# Reshaping a nanobody loop against a thioredoxin family protein

The target is a thioredoxin family protein from Candidatus Helarchaeota archaeon.

Target sequence: MVKEFMEAEFKELIEKEPLVLVDYSAVWCGPCKMQHEVLDELEKKLDNVKIITIDIDKNLRMAQELSIHAVPTLQFFKDGKLVVFKTDEGDIDRLVGLRSADILEDLINRLAQQETEESA

Starting nanobody, numbered straight along the chain: QVQLVESGGGLVQAGGSLRLSCAASGYTSSIDVMGWFRQAPGKEREGVAAMRLKSGSTLYADSVKGRFTISRDKGKNTVYLQMDSLKPEDTATYYCAALTDVGGLYYNRQWGQGTQVTVSS

This is the structural model for those sequences.
């Protein structure tokens, strides 16, 4: 089951883990519950990502600093840095709204491989 | 979108009561959850009480259970916070908050501007 983290724990975590997927959530959020089910499935299946949940109402300062106003929202951190995706419609640093396991697994596997190609 | 307006704050002696109101306006059909947060000077904002509007289910912070009650007007998007047995520790700015549904895919968190509650000893 994906573990809930607080802001203080989060900063330490992203420095230690090569790839972190952060789920921003709130209590009594229907789409958040559905996203949690997907993330729990992925956590059991994959070993190349650390998946955590942050409750935005328990971490208001962090949520404001990151401009997280919608839930669920997903961000990736690779080697301690926020991942930015380049799209035809511009750069994005988060996925807003419920995402399927297939989409997330593909993103996770591609992000986990990138550093291997660059470090040679 | 959705606007939230709080009222009913004020100065009250310890042991007293206050009733806060939060009226929602705008695109209120999107609101699934309404509730109250509070922030004392120098402290983080914390959840106090919340209600799922369709079912009437409620949630309370442990620090206010048995003293505070969240309720709503039937057929309106107005919620209340009845605060009984008030303590100086309850002194804070109280904020109304809402979760609004966007296409079944996500919620947006909405905030009111806050109302001051001061409890004197």
């Amino acid at each position: 089951m994906v573990k809930e983290f607080m802001e203080a724990e989060f900063k330490e975590l992203i420095e230690k883990e090569p790839l972190v997927l952060v789920d921003y959530s709130a209590v009594w959020c229907g789409p958040c519950k559905m996203q949690h089910e997907v993330l729990d499935e992925l956590e059991k299946k994959l070993d190349n990502v650390k998946i955590i949940t942050i409750d935005i109402d328990k971490n208001l300062r962090m949520a404001q600093e990151l401009s997280i106003h919608a839930v669920p929202t997903l961000q990736f951190f690779k080697d301690g840095k926020l991942v930015v995706f380049k799209t035809d419609e511009g750069d994005i640093d988060r996925l807003v709204g419920l995402r399927s396991a297939d989409i997330l697994e593909d993103l996770i596997n591609r992000l986990a491989q990138q550093e291997t190609e660059e470090s040679a | 979108q959705v606007q939230l307006v709080e009222s009913g704050g004020g100065l009250v002696q310890a042991g007293g009561s206050l009733r806060l109101s939060c009226a929602a306006s705008g695109y209120t059909s999107s609101i699934d959850v309404m509730g109250w947060f509070r922030q004392a000077p120098g402290k983080e904002r914390e959840g106090v009480a919340a209600m799922r509007l369709k079912s009437g289910s409620t949630l309370y912070a442990d620090s206010v259970k048995g003293r505070f009650t969240i309720s709503r007007d039937k057929g309106k998007n107005t919620v209340y916070l009845q605060m009984d047995s008030l303590k100086p520790e309850d002194t804070a700015t109280y904020y109304c908050a809402a979760l609004t549904d966007v296409g079944g895919l996500y919620y947006n968190r909405q905030w009111g501007q806050g109302t001051q509650v001061t409890v004197s000893s």

Every structure and every binding outcome below was computed with a model; none was measured in the lab.

## Trial 1: valine 33 to isoleucine, arginine 52 to tyrosine, leucine 105 to glycine

If we make these three changes to the starting nanobody, our first template, do we lose affinity?

Result: Yes, predicted affinity falls by a large margin, and the template stays as it is.

In the template, Val33 in CDR1 and Arg52 in CDR2 both rest against the target's Trp28. Leu105 in CDR3 forms a backbone hydrogen bond with the target's Leu98. The model cannot place the mutant with confidence, so there are no new contacts to compare. Glycine makes a chain more flexible, which may unsettle CDR3, but the three changes can't be separated.

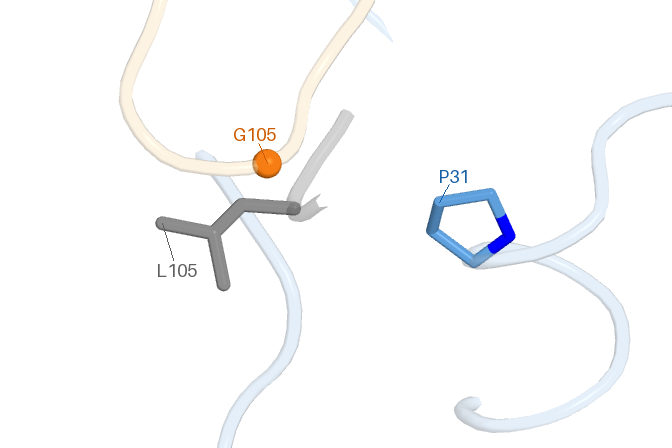
Close-up of leucine 105 to glycine near the target's Pro31, with the old side chain in gray, the new one in orange and the target in blue. Here and below, any dashes link polar atoms that lie close in one sampled model; the description keeps to bonds found in a majority of the models.

## Trial 2: threonine 58 to lysine, glycine 104 to isoleucine, asparagine 108 to glutamine

Is this triple mutant an improvement over the template for binding the target?

Result: No, it's a large step backward in the prediction. The starting design remains the template.

All three positions sit at the margins of the interface. Thr58 in CDR2 only grazes the target's Trp28, while in CDR3 Gly104 lightly meets Pro31 and Asn108 lightly meets His69 and Ala70. The mutant has no reliable predicted pose. Each change brings a larger side chain, so crowding is a plausible reason, though the trial doesn't show which position suffers from it.

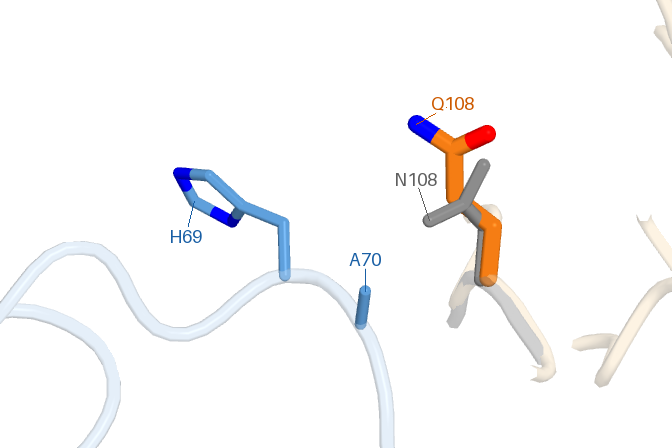
Close-up of asparagine 108 to glutamine, with the target's His69 and Ala70.

## Trial 3: arginine 52 to valine, serine 57 to isoleucine, asparagine 108 to tyrosine

How would these changes alter the binder's engagement with the target?

Result: They weaken predicted engagement severely, and none is carried forward.

Arg52 and Ser57, both in CDR2, lie against the target's Trp28 in the template. Asn108 makes only light contact with His69 and Ala70. Once again the model finds no dependable arrangement for the mutant. Valine and isoleucine remove polar groups from the CDR2 surface facing Trp28, which may be part of the problem. Tyrosine 108 arrives in the same mutant, so its own effect stays hidden.

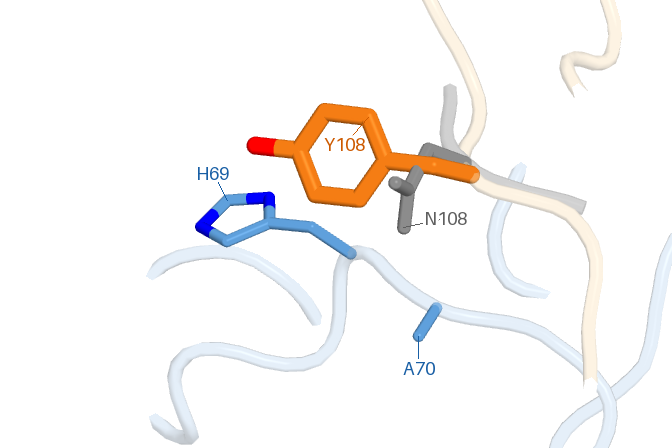
Close-up of asparagine 108 to tyrosine, with the target's His69 and Ala70.

## Trial 4: leucine 105 to arginine, tyrosine 106 to isoleucine, asparagine 108 to tyrosine

If we make these three CDR3 changes, do we lose affinity?

Result: No, we gain it, according to the prediction. This mutant becomes the new template.

Position 105 keeps its backbone hydrogen bond with the target's Leu98, and the arginine side chain adds another to that residue's backbone. The arginine also sits near the target's Arg99, a pairing of like charges. Ile106 keeps the contacts with Val96 and Gly97 but gives up the one tyrosine made with Ala70. Tyr108 now covers Ala70 instead. The gain probably reflects this new division of labor, but it belongs to the trio and not to any single change.

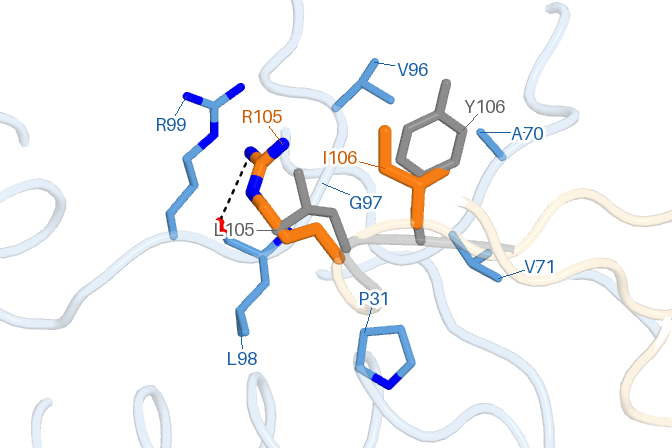
Close-up of tyrosine 106 to isoleucine and leucine 105 to arginine, with the target's Pro31, Ala70, Val71, Val96, Gly97, Leu98 and Arg99.

## Trial 5: tyrosine 108 to tryptophan

Is this single mutant an improvement over the template for binding the target?

Result: No, it's a step backward in the prediction, so Tyr108 stays.

Tyr108 in CDR3 rests on the target's Ala70. Tryptophan keeps that contact and adds His69, so the contact list grows while the predicted binding gets worse. The contacts alone don't explain this. Tryptophan's greater bulk may carry a cost in this particular loop, and because nothing else changed, the loss does belong to this substitution on this template.

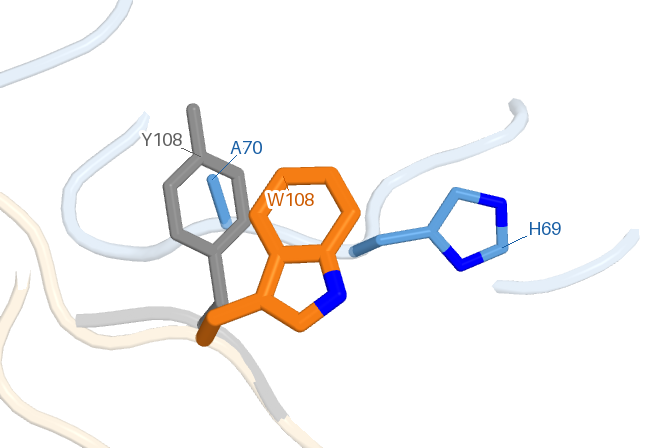
Close-up of tyrosine 108 to tryptophan, with the target's His69 and Ala70.

## Trial 6: lysine 54 to arginine, arginine 105 to glutamine, isoleucine 106 to serine

How would these changes alter the binder's engagement with the target?

Result: They weaken predicted engagement, and the template is unchanged.

Lys54 in CDR2 has no lasting contact with the target, and neither does its arginine replacement. Gln105 retains the backbone hydrogen bond with Leu98 but loses the one made by the arginine side chain, along with the nearby like charge of Arg99. Ile106 had been packed against Val96 and Gly97; Ser106 makes only faint contacts there. Tyr108 picks up His69, which does not make up the difference. Serine is small and polar, a likely poor match for a spot lined by valine, though the changes came together.

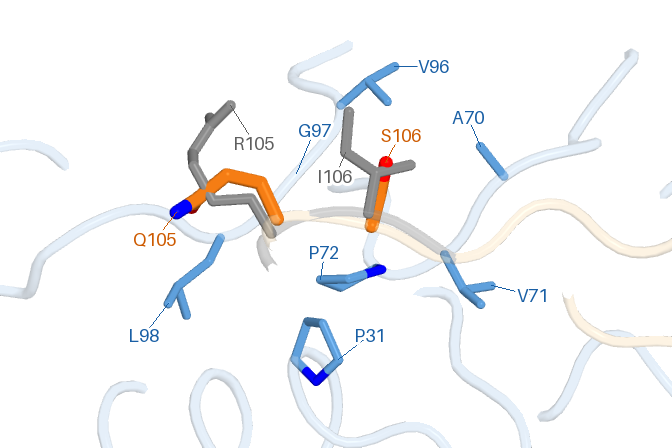
Close-up of arginine 105 to glutamine and isoleucine 106 to serine, with the target's Pro31, Ala70, Val71, Pro72, Val96, Gly97 and Leu98.

## Trial 7: lysine 54 to arginine, isoleucine 106 to serine, tyrosine 108 to tryptophan

If we make these changes, do we lose affinity?

Result: Yes, predicted affinity falls, and nothing is carried forward.

Position 54 remains clear of the target. Ser106 again trades isoleucine's firm packing on Val96 and Gly97 for weak, scattered touches. Trp108 covers both His69 and Ala70, as it did when tested alone. The loss of greasy surface at 106 is a reasonable suspect, and tryptophan 108 was already unfavorable by itself on this template, so the two can't be apportioned here.

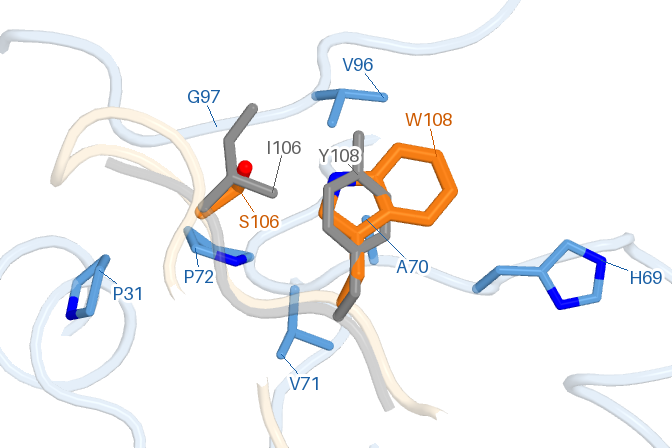
Close-up of isoleucine 106 to serine and tyrosine 108 to tryptophan, with the target's Pro31, His69, Ala70, Val71, Pro72, Val96 and Gly97.

## Trial 8: leucine 59 to arginine, glycine 104 to arginine, tyrosine 107 to asparagine

Is this triple mutant an improvement over the template for binding the target?

Result: No, it's a large step backward in the prediction, and the template stands.

Leu59 in CDR2 lies on the target's Trp28, and Gly104 skims Pro31. Tyr107, in CDR3, packs against Cys29 and Pro31 while its backbone hydrogen-bonds with Val71. The model loses confidence in the mutant's pose altogether. Asparagine is much smaller than tyrosine and has no aromatic ring, so it probably cannot fill the same space. The two added arginines may contribute as well.

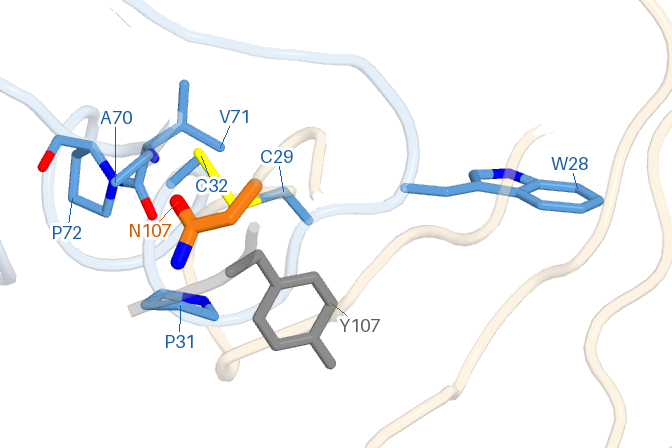
Close-up of tyrosine 107 to asparagine, the mutant laid onto the earlier design's pose, with the target's Trp28, Cys29, Pro31, Cys32, Ala70, Val71 and Pro72.

## Trial 9: threonine 58 to proline, glycine 103 to tyrosine, arginine 105 to leucine

How would these changes alter the binder's engagement with the target?

Result: They weaken predicted engagement severely, so the template keeps its original residues.

Thr58 touches Trp28 only lightly, and Gly103 in CDR3 has no steady contact with the target. Arg105 is the busy one, with backbone and side-chain hydrogen bonds to the backbone of Leu98. No trustworthy pose emerges for the mutant. Leucine's side chain cannot hydrogen-bond, so that link would be lost, but proline's rigidity and the bulk of Tyr103 are equally possible causes.

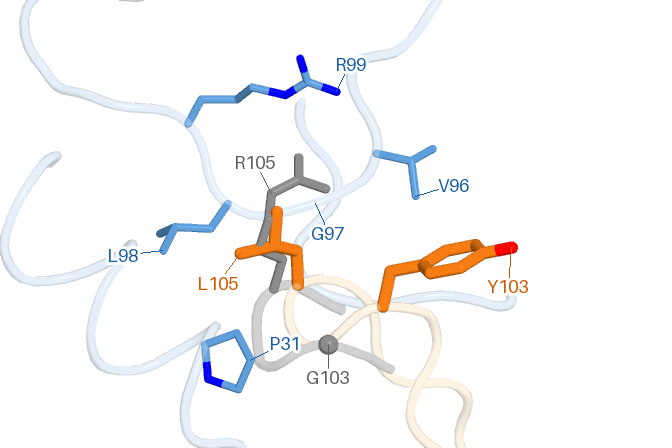
Close-up of arginine 105 to leucine and glycine 103 to tyrosine, with the target's Pro31, Val96, Gly97, Leu98 and Arg99.

## Trial 10: valine 33 to isoleucine, arginine 105 to leucine, isoleucine 106 to tyrosine

If we make these changes, do we lose affinity?

Result: Yes, predicted affinity falls by a large margin, and the template holds.

This time the interface is modelled clearly. Ile33 still sits on Trp28, and Leu105 keeps its backbone hydrogen bond with Leu98 but not the side-chain one. Tyr106 covers Val96 and Gly97 and adds Ala70, while Tyr108 moves off Ala70 and onto His69. The lost side-chain bond may matter, but the contacts don't account for so large a drop.

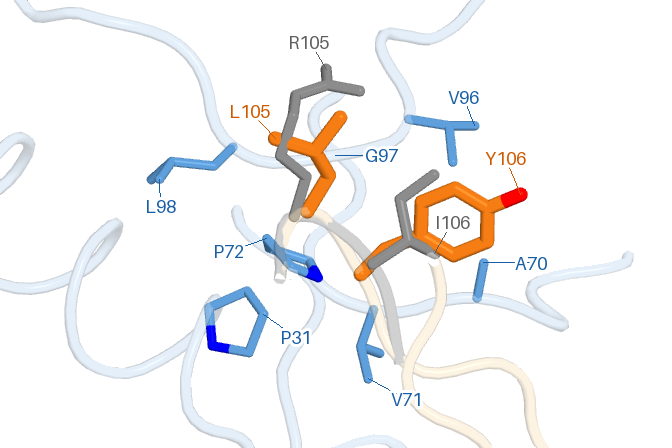
Close-up of isoleucine 106 to tyrosine and arginine 105 to leucine, with the target's Pro31, Ala70, Val71, Pro72, Val96, Gly97 and Leu98.

## Trial 11: tyrosine 107 to proline

Is this single mutant an improvement over the template for binding the target?

Result: No, it's a large step backward in the prediction, and Tyr107 is retained.

Tyr107 packs on the target's Cys29 and Pro31, and its backbone hydrogen-bonds with Val71. With proline there, the model no longer settles on a confident pose. Proline lacks both the aromatic ring and the backbone N–H of other residues, and it stiffens the chain, any of which could upset this part of CDR3. As the only change, it owns the whole loss.

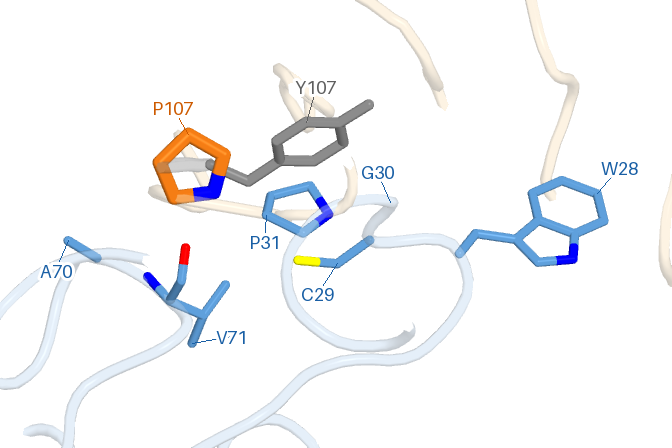
Close-up of tyrosine 107 to proline, the mutant laid onto the earlier design's pose, with the target's Trp28, Cys29, Gly30, Pro31, Ala70 and Val71.

## Trial 12: valine 102 to aspartate, arginine 105 to glutamine, tyrosine 108 to tryptophan

How would these CDR3 changes alter the binder's engagement with the target?

Result: They strengthen predicted engagement, and the mutant becomes the new template.

Position 102 has no steady target contact before or after. Gln105 preserves the backbone hydrogen bond with Leu98 and now packs on that residue too, while the like charge near Arg99 is gone. Trp108 spans His69 and Ala70. Removing that charge clash may help. Tryptophan 108 looked unfavorable alone on the previous template, so its value seems to depend on its neighbors, and the gain belongs to the combination.

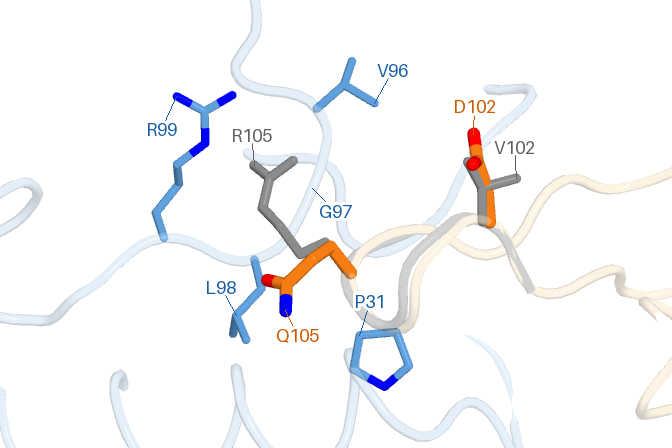
Close-up of arginine 105 to glutamine and valine 102 to aspartate, with the target's Pro31, Val96, Gly97, Leu98 and Arg99.

## Trial 13: arginine 52 to phenylalanine, glutamine 105 to methionine, tryptophan 108 to asparagine

If we make these changes, do we lose affinity?

Result: Yes, predicted affinity falls by a large margin, and all three changes are dropped.

In the current template, Arg52 packs on Trp28 and its side chain hydrogen-bonds to that residue's backbone. Gln105 engages Leu98, and Trp108 covers His69 and Ala70. The mutant's pose is too uncertain to read. Phenylalanine cannot replace arginine's hydrogen bond, and asparagine offers far less surface than tryptophan; either loss could contribute.

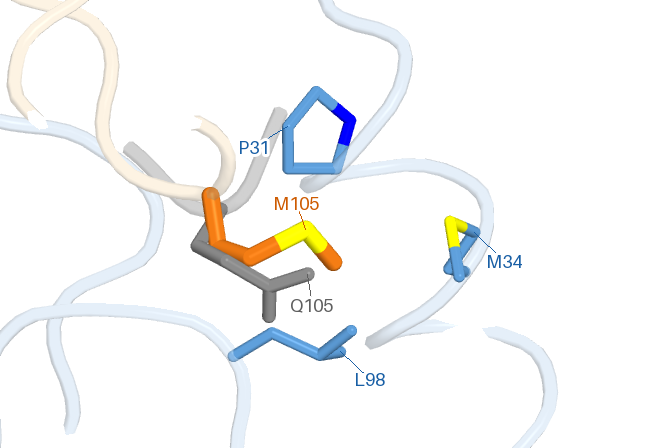
Close-up of glutamine 105 to methionine, with the target's Pro31, Met34 and Leu98.

## Trial 14: leucine 99 to phenylalanine, tyrosine 107 to tryptophan, tryptophan 108 to isoleucine

Is this triple mutant an improvement over the template for binding the target?

Result: No, it's a large step backward in the prediction, and the template stays put.

Here the binder shifts on the target. Phe99, replacing a leucine that only brushed Ala26 and Val27, packs on Trp28. Trp107 leaves Cys29, Pro31 and the backbone bond with Val71 for Ala70 and Val96. Ile108 meets Trp28 and His69. Arg45 gains a salt bridge with Asp57, but Val33 and Arg52 both lose Trp28. The larger ring at 107 probably doesn't fit tyrosine's place, though three changes share the result.

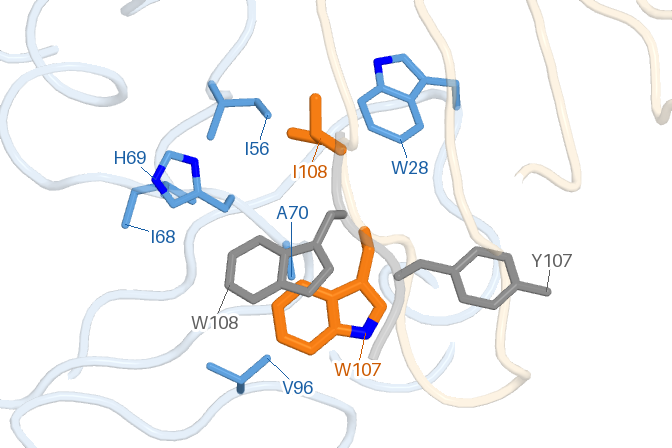
Close-up of tyrosine 107 to tryptophan and tryptophan 108 to isoleucine, the old binder laid onto the new pose, with the target's Trp28, Ile56, Ile68, His69, Ala70 and Val96.

## Trial 15: isoleucine 106 to threonine

How would this change alter the binder's engagement with the target?

Result: It weakens predicted engagement severely, and Ile106 remains.

Ile106 packs on the target's Val96 and Gly97. Thr106 reaches the same neighborhood, including Pro31, Ala70, Val71 and Pro72, but only in passing. Threonine is smaller and more polar than isoleucine, which likely suits this nonpolar patch less well. With no other change in the mutant, the drop can be assigned to position 106.

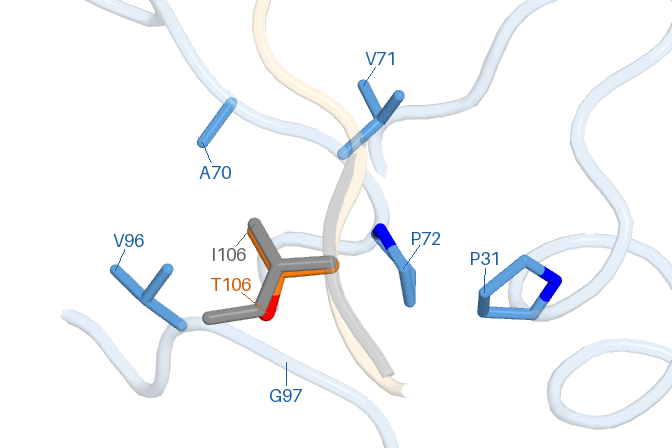
Close-up of isoleucine 106 to threonine, with the target's Pro31, Ala70, Val71, Pro72, Val96 and Gly97.

## Trial 16: serine 57 to methionine, glycine 104 to tryptophan, glutamine 105 to isoleucine

If we make these changes, do we lose affinity?

Result: Yes, predicted affinity falls by a large margin, and the template is kept.

Ser57 lies against Trp28, Gly104 lightly meets Pro31, and Gln105 holds Leu98 through both packing and a backbone hydrogen bond. The model offers no firm pose for the mutant. All three replacements are bulky and hydrophobic, and swapping glycine for tryptophan is an especially large jump in size, so crowding is a fair guess. The trial can't say where.

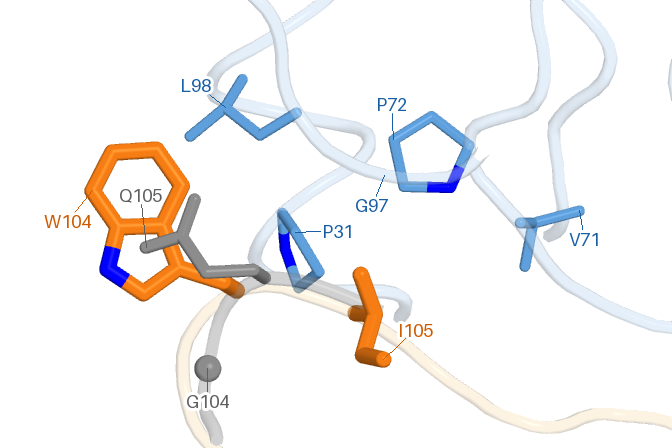
Close-up of glutamine 105 to isoleucine and glycine 104 to tryptophan, the mutant laid onto the earlier design's pose, with the target's Pro31, Val71, Pro72, Gly97 and Leu98.

## Trial 17: aspartate 32 to alanine

Is this single mutant an improvement over the template for binding the target?

Result: Yes, it's an improvement in the prediction, and the mutant becomes the template.

Asp32 is in CDR1 and has no steady contact with the target; neither does Ala32. The one recorded difference lies elsewhere, where Trp108 gives up His69 but keeps Ala70. A lost contact doesn't explain a gain. The change removes a negative charge, but whether that is the reason remains open.

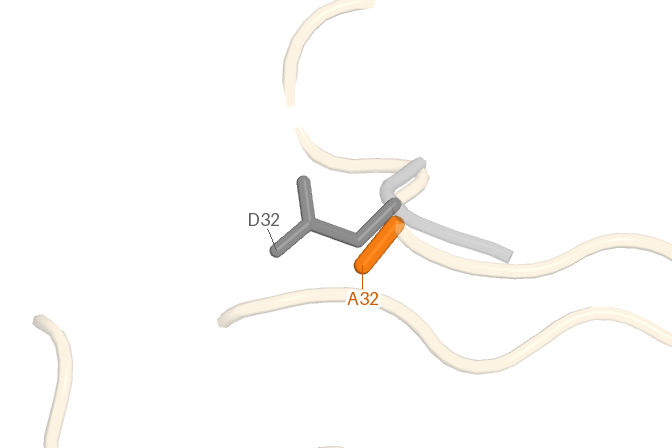
Close-up of aspartate 32 to alanine, with no target residue close enough to be drawn.

## Trial 18: arginine 52 to threonine, leucine 99 to serine, tyrosine 107 to phenylalanine

How would these changes alter the binder's engagement with the target?

Result: They weaken predicted engagement severely, and none is adopted.

Arg52 packs on Trp28, and Leu99 grazes Ala26, Val27 and Val71. Tyr107 packs on Cys29 and Pro31, bonds with Val71 through its backbone and, through its side chain, hydrogen-bonds to the backbone of Gly30. The mutant has no confident pose. Phenylalanine keeps the ring but lacks the hydroxyl, so it cannot make the Gly30 bond. That may matter, alongside the smaller side chains at 52 and 99.

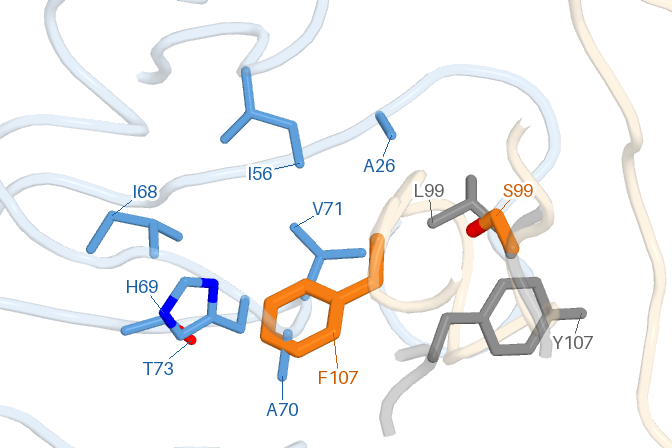
Close-up of tyrosine 107 to phenylalanine and leucine 99 to serine, the mutant laid onto the earlier design's pose, with the target's Ala26, Ile56, Ile68, His69, Ala70, Val71 and Thr73.

## The final design

The best design is the aspartate 32 to alanine mutant. It differs from the starting nanobody by Ala32, Asp102, Gln105, Ile106 and Trp108, and its predicted improvement over that start is large.

Final sequence: QVQLVESGGGLVQAGGSLRLSCAASGYTSSIAVMGWFRQAPGKEREGVAAMRLKSGSTLYADSVKGRFTISRDKGKNTVYLQMDSLKPEDTATYYCAALTDDGGQIYWRQWGQGTQVTVSS

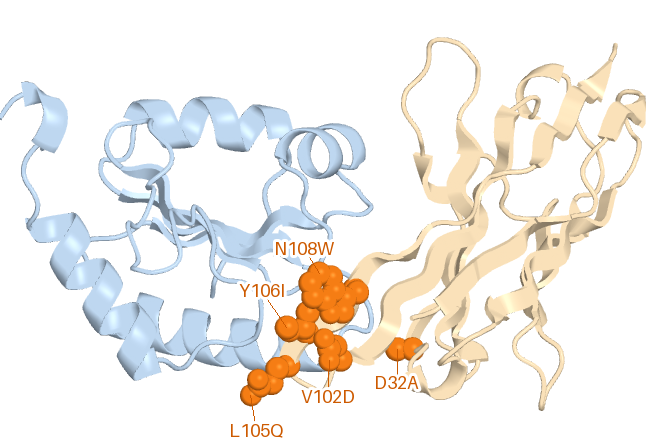
The whole final complex, target in pale blue and binder in pale orange, with the side chains that differ from the start as orange spheres.

## What this target wants from a binder

The predictions favor a CDR3 that fills the groove between the target's Cys29–Pro31 stretch and its Val96–Leu98 loop. Position 106 has the clearest lesson: it needs a compact, greasy side chain. Isoleucine serves well, threonine alone is costly, and serine appears only in losing combinations. Position 107 favors tyrosine. Proline alone is very damaging, and asparagine, tryptophan and phenylalanine all appear in mutants that fare much worse.

At 105, the predictions lean toward a polar side chain beside Leu98. Arginine and then glutamine came in with gains, while glycine, leucine, methionine and isoleucine came in with large losses, always in company. Position 108 seems to suit a broad aromatic over Ala70, but tryptophan's benefit depends on context.

Trp28 is the other anchor, covered by Val33, Arg52, Ser57 and Leu59. Every mutant altering one of these fared much worse, though none was tested alone, so keeping them is the cautious choice. Bulky replacements at Gly104 deserve the same caution. At the edge, Arg109 pairs with Asp57 and Glu44 with Arg61, while Arg45 and Trp111 cover Leu60; these were never varied, so their importance is inferred from contacts only.

Finally, alanine 32 helps in the prediction without touching the target, a reminder that a contact list doesn't capture everything.